Student: The target is Rho termination factor N-terminal domain-containing protein.

Target sequence: MIVKVLDIPIRYNHNTYRMGEVFDIEEGHLKDIENLVVPQISEESQEPEVFPLERIEEKTIDKMTVAELKEYAIQHDIDLGEATKKDDILAVIKGVESDE

Starting minibinder sequence: NNYGMPRFIYRTRVDGFDVRIYKVGDRYLVTVYDKNGNLVLEILYYKPKVLYSFKYFKGGRRVPVPEYKMKFIDRLVDKIQKVVLEVAKNQ

Here is the predicted structure of the unmutated complex.
């Protein structure tokens, strides 16, 4: 069943769906979140063309190497502490800006 | 139903965040605090493997996750999910 997110983000099968986004959910799972979504009736031939699958890039900070991320942290006075892997360094940098 | 009084189960740290896990009826409620004790996330796991929702907080208010934090928050929630799944094995 196709549903639309009303407000708070929902994670389903490792994907995040935010306010206004639509996704397909099993009837057995829908019972838990009926108050968070609204059914999208697709009885018409409206199969939204979710555009052809193509690789999405253009993620500036995610494209930086570990070395570049370390330089960024130093220049912004961000203490990486024990973070050595790229994902860990990204988490520290973004976590320090928690006032966002 | 008001069987939803939270029952404390487990507390841990994930990436420097203080993570507290509660059982609420058939669901798991997780509260996540930064190093200063400010609430950052409130997560409700309906089906811990596949289905949950979360609220993000700043300054004591629920706000949308800013775009530059979306991947970070998604990764943090994924790490917390793994802890919840381990805790759920013992319930």
């Amino acid at each position: 069943m196709i549903v639309k997110v009303l407000d708070i983000p929902i994670r389903y099968n490792h994907n995040t769906y935010r306010m206004g986004e639509v996704f397909d959910i099993e009837e057995g799972h829908l019972k838990d979140i009926e108050n968070l979504v609204v059914p999208q009736i697709s009885e018409e031939s409206q199969e939204p063309e979710v555009f052809p699958l193509e690789r999405i890039e253009e993620k500036t900070i995610d494209k930086m190497t570990v070395a570049e991320l370390k330089e960024y942290a130093i220049q912004h006075d961000i203490d990486l502490g024990e973070a050595t892997k790229k994902d860990d360094i990204l988490a520290v940098i973004k976590g320090v800006e928690s006032d966002e | 139903n008001n069987y939803g009084m939270p029952r404390f189960i487990y507390r841990t740290r994930v990436d420097g965040f203080d993570v507290r896990i509660y059982k609420v009826g058939d669901r798991y409620l997780v509260t996540v605090y930064d190093k200063n004790g400010n609430l950052v996330l409130e997560i409700l796991y309906y089906k811990p493997k596949v289905l949950y929702s979360f609220k993000y907080f700043k300054g004591g208010r629920r706000v949308p996750v800013p775009e530059y934090k979306m991947k970070f928050i998604d990764r943090l929630v994924d790490k917390i999910q793994k802890v919840v799944l381990e805790v759920a094995k013992n319930q």

Tutor: Every structure and every effect on binding we discuss is computed, not measured.

Student: What do the binder edits N1→S and D15→S do in the first round?

Tutor: Predicted affinity rises, and this variant becomes the baseline. Both positions lie in loops, with no lasting target contact before or after. The binder shifts on the target, but the contacts don't explain the gain.

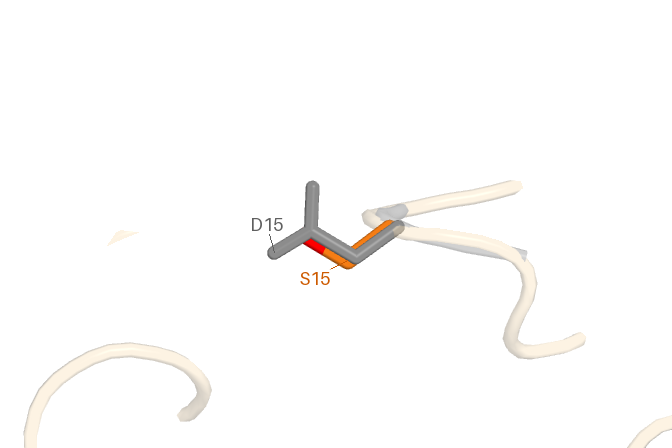
D15→S, with the old side chain gray and the new one orange; target residues, blue in close-ups, are too distant to appear here. These views use one predicted model apiece and draw its polar contacts as dashes; the text goes by what most predictions agree on, which may be fewer bonds.

Student: What about Y46→M with P66→K?

Tutor: Predicted affinity falls sharply, so the baseline stays. In strand 4, methionine rests against target D32 and I33 as tyrosine does, while loop position 66 makes no steady contact either way. The binder moves, and its M70 gains target T16, but its S53, F54 and D74 lose contacts with target I8, R11 and R18, respectively. Either edit could be responsible.

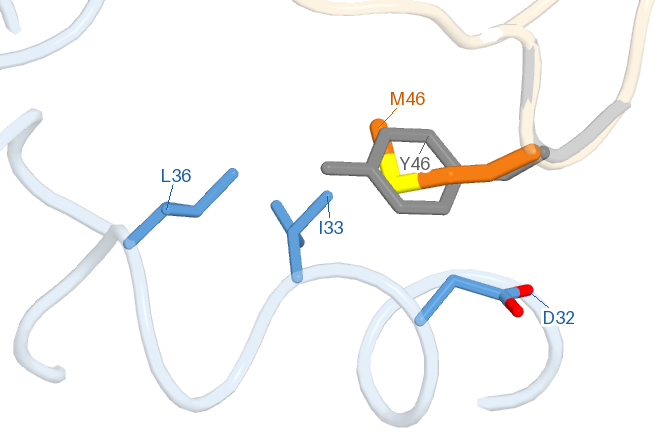
Y46→M beside target D32, I33 and L36.

Student: And L51→V alone?

Tutor: It is expected to hurt badly and is dropped. From strand 5, leucine reaches target Y12, H29 and I33, whereas valine keeps only Y12. Binder V50 picks up Y12 and H29 as the pose adjusts, but contacts with target D32 and I8 are lost elsewhere. Valine is probably too short for this largely hydrophobic patch.

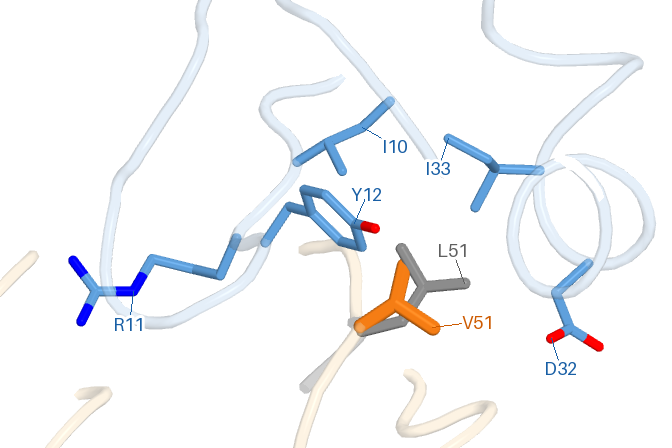
L51→V among target I10, R11, Y12, D32 and I33.

Student: How does V50→T fare?

Tutor: We expect a weaker binder, so valine stays. Both residues make the same backbone hydrogen bond from strand 5 to target N13, leaving the loss unexplained by contacts. Threonine replaces a methyl with a hydroxyl, so added polarity may be unwelcome here.

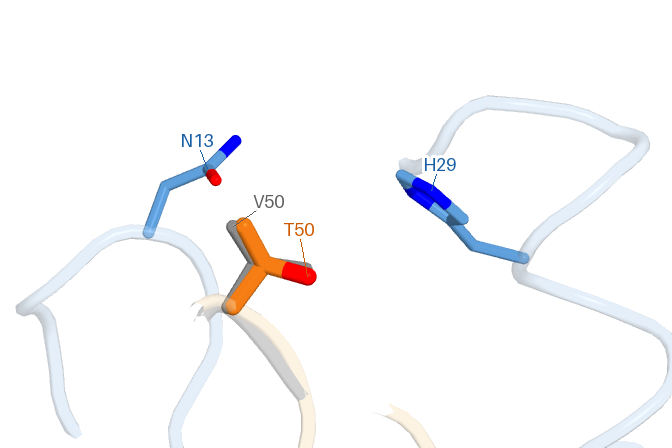
V50→T with target N13 and H29.

Student: What happens with V50→N and R62→L?

Tutor: Predicted affinity falls, and neither is kept. Asparagine retains the backbone bond to target N13 and adds packing and another hydrogen bond there. In strand 6, however, leucine gives up arginine's salt bridge to target D7 and only grazes I8. The lost charge may outweigh the new contacts, or a polar residue at 50 may itself be costly.

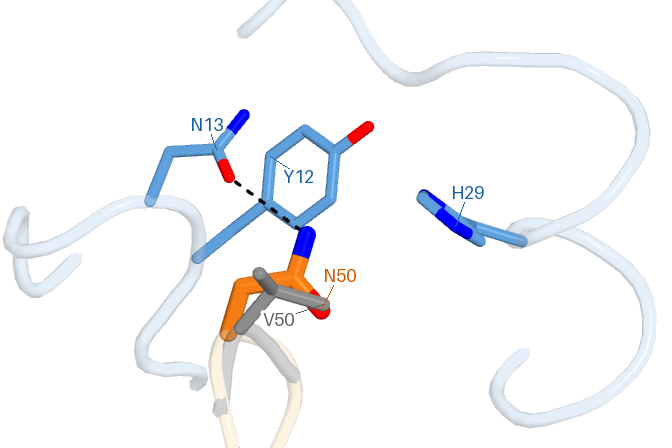
V50→N near target Y12, N13 and H29.

Student: And the round with Y46→S and Y56→H?

Tutor: The pair is expected to hurt a great deal, so the baseline holds. Serine still touches target D32 but loses I33, and binder F54 loses target R11. Position 56, in strand 5, has no stable partner in either form. Removing a large ring from a hydrophobic neighbour is a plausible cause, though the edits aren't separated.

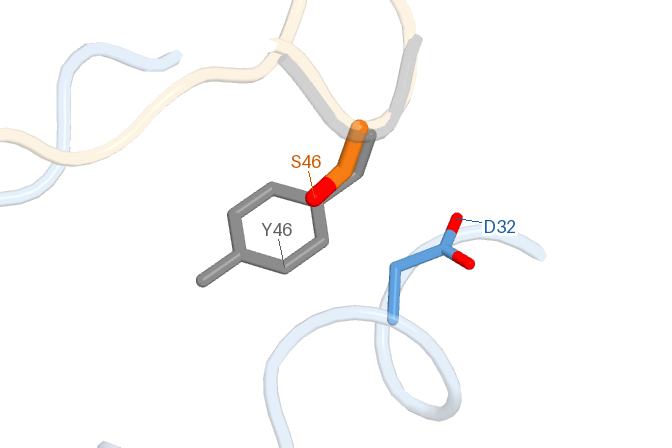
Y46→S next to target D32.

Student: What comes of Y52→R with D74→L?

Tutor: Predicted affinity falls steeply, and both are discarded. In the baseline, Y52 in strand 5 lies against target R11 and hydrogen-bonds to it, while D74 in helix 1 forms salt bridges with target R11 and R18 and a hydrogen bond with T16. The variant cannot be placed reliably. Adding a positive charge and removing a negative one probably suits these arginines poorly.

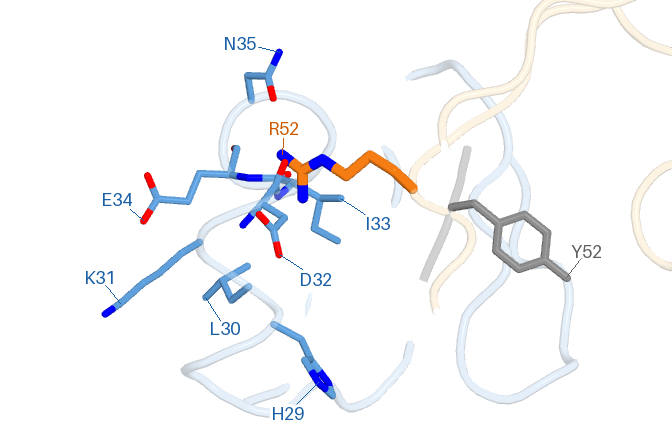
Y52→R overlaid on the baseline pose, with target residues H29 through N35.

Student: What does P66→H do by itself?

Tutor: It is expected to hurt, so proline remains. Neither residue holds on to the target, yet the pose changes and binder D74 loses its salt bridge to target R18. Proline's rigidity may shape this loop, which would also fit the earlier round containing P66→K.

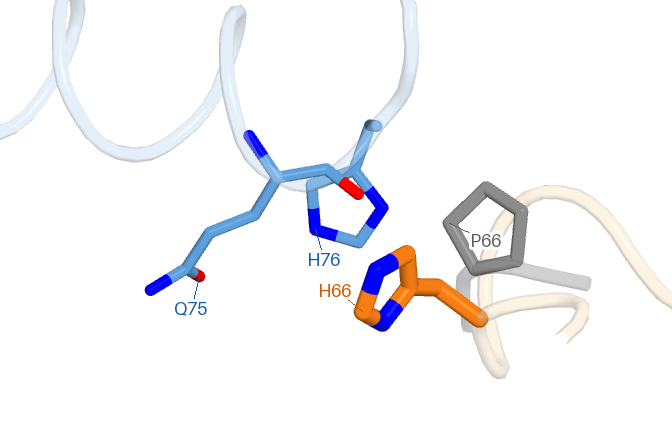
P66→H with target Q75 and H76.

Student: How about L51→Y and K69→R?

Tutor: This is expected to be a much weaker binder and is set aside. The baseline has L51 against target Y12, H29 and I33, and K69, in helix 1, paired with target D99. No trustworthy arrangement emerges for the variant. Tyrosine may be too bulky for leucine's place, but the second edit could contribute.

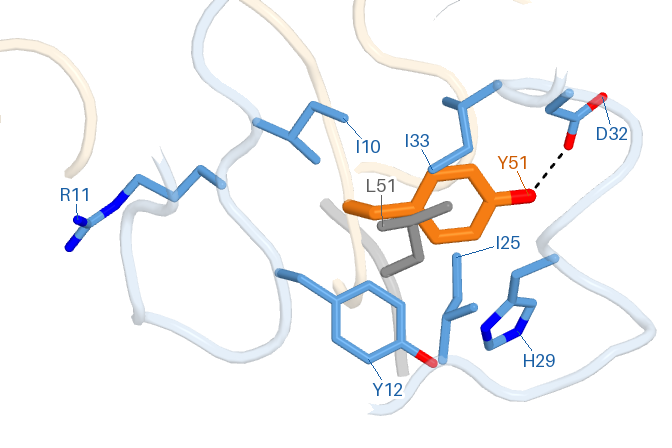
L51→Y amid target residues including Y12, I25, H29 and I33.

Student: What follows from R62→K with M70→E?

Tutor: Together they are expected to help, and both join the baseline. Lysine preserves the salt bridge to target D7, though it loses the packing on I8. In helix 1, glutamate lies against target R18 as methionine does and adds a salt bridge to it. That charge pairing is a likely reason, although neither edit is tested alone.

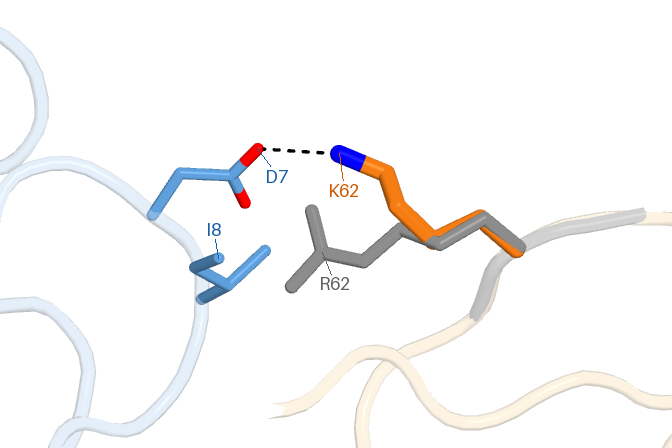
R62→K beside target D7 and I8.

Student: And F54→L with K58→A?

Tutor: Predicted affinity falls a long way, leaving the baseline as it is. Both sit in strand 5, where F54 hydrogen-bonds to the backbone of target P9 and covers P9, R11 and T16, while K58 has no regular partner. The variant's placement is uncertain, so it is only an inference that the broad ring is missed.

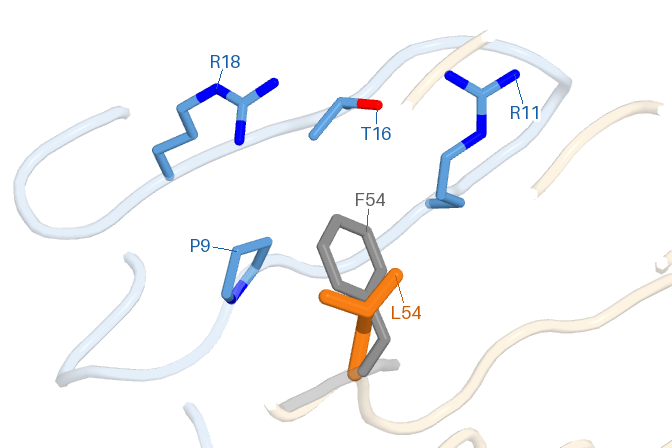
F54→L overlaid on the baseline pose, with target P9, R11, T16 and R18.

Student: What does V77→L do?

Tutor: Predicted affinity rises, and leucine enters the baseline. From helix 1, valine only brushes target R11, whereas the longer leucine packs against it, probably using the arginine's hydrocarbon stretch. As the binder resettles, its V50 meets target H29 and its K62 meets I8, although its R27 loses a salt bridge to target D32.

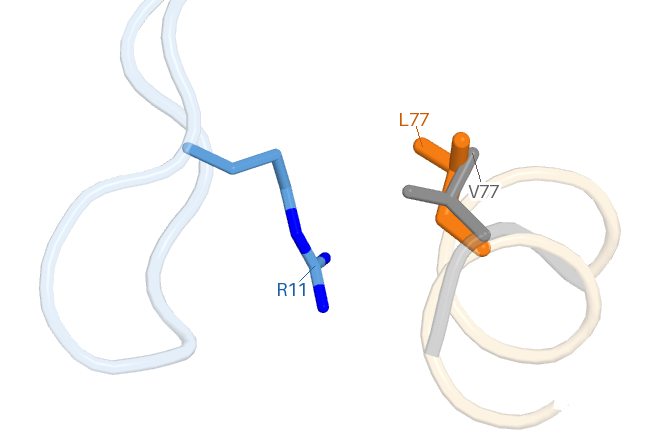
V77→L next to target R11.

Student: How does the round with L51→E and Q81→T go?

Tutor: A far weaker binder is expected, so neither carries forward. Glutamate leaves leucine's patch for target R11 and H14, forming a salt bridge with R11. In helix 1, threonine loses glutamine's faint touch on H14. Binder K47 also loses its salt bridge to target D32, and binder V50 its backbone bond to N13. A charge at 51 may pull the strand out of alignment.

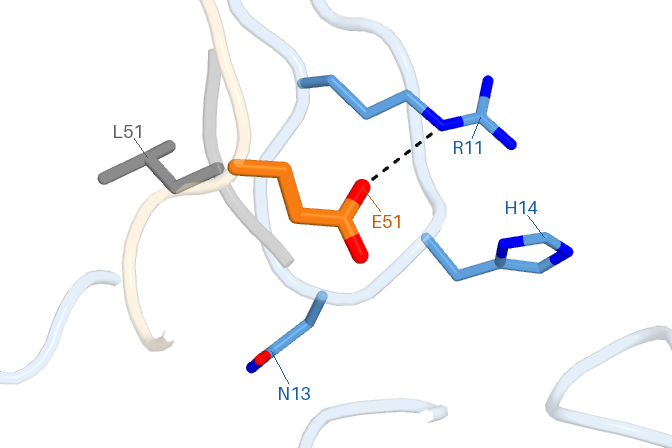
L51→E with target R11, N13 and H14.

Student: What about Y56→W and K58→R?

Tutor: Predicted affinity is essentially unchanged, and the baseline is retained. The pose moves, but these strand 5 positions have no persistent target contact before or after. Keeping one aromatic and the other positive may explain the tolerance.

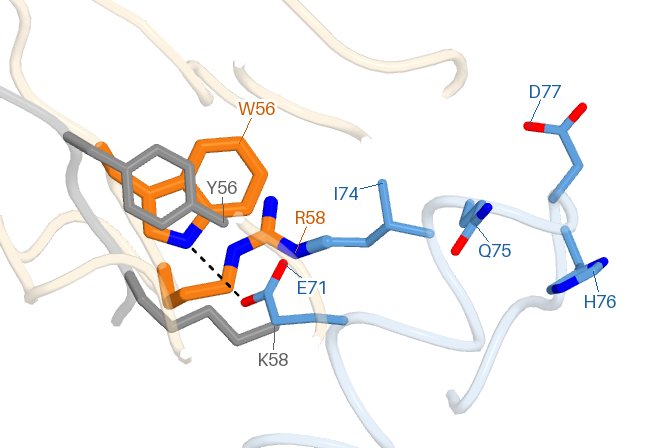
Y56→W and K58→R with target E71, I74, Q75, H76 and D77.

Student: And D74→P with D78→A?

Tutor: They are expected to hurt severely and are not adopted. Both aspartates in helix 1 pair with target R11, and D74 also engages target R18 and T16. The variant has no dependable pose. The edits remove both charges, and proline may disrupt the helix too.

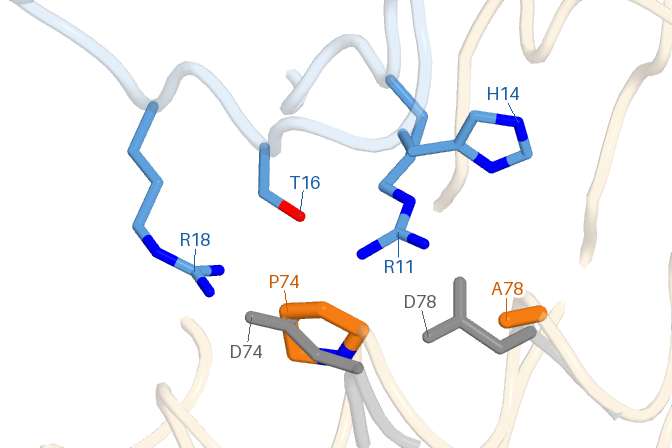
D74→P and D78→A overlaid on the baseline pose, with target R11, H14, T16 and R18.

Student: What if F54→L comes with K62→R?

Tutor: Predicted affinity falls heavily, and the baseline stands. Leucine keeps the backbone bond and packing with target P9 but loses R11 and T16, while binder D74 parts from target R18. Arginine at 62 retains lysine's contacts with target D7 and I8. This points toward the missing ring, as the other F54→L round does, though neither isolates it.

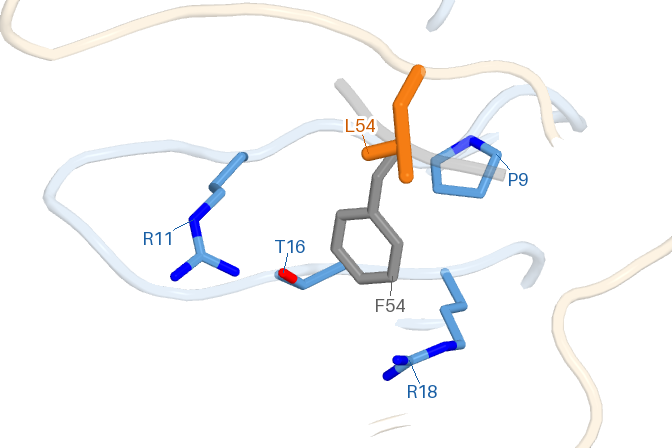
F54→L beside target P9, R11, T16 and R18.

Student: Which design comes out best overall?

Tutor: The one carrying N1→S, D15→S, R62→K, M70→E and V77→L. It is expected to be a much stronger binder than the start, and its interface is modelled with confidence.

Its sequence: SNYGMPRFIYRTRVSGFDVRIYKVGDRYLVTVYDKNGNLVLEILYYKPKVLYSFKYFKGGRKVPVPEYKEKFIDRLLDKIQKVVLEVAKNQ

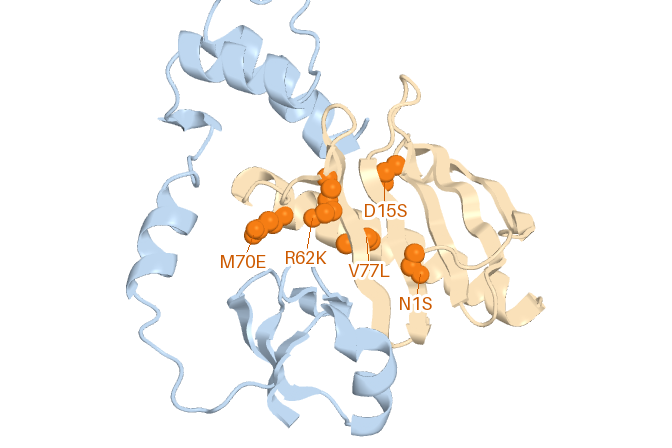
The whole final complex, with the target pale blue, the binder pale orange and side chains that differ from the start as orange spheres.

Student: So what does this target want from a binder?

Tutor: The predictions favor a strand whose backbone pairs with target N13, R11 and P9 through binder positions 50, 52 and 54. Along it, they prefer valine at 50, leucine at 51 against target Y12, H29 and I33, and probably aromatic rings at 52 and 54. Nearby, binder Y46 covers target D32 and I33.

They also favor complementary charges: acidic residues at binder 70, 74 and 78 facing target R11 and R18, with leucine at 77 against R11, and basic residues at binder 47 and 62 facing target D32 and D7.

They argue against a shorter, bulkier or charged residue at binder 51, polar replacements at 50, losing the rings at 46 or 54, replacing the loop proline at 66, and stripping the helix of the acids that meet the target's arginines.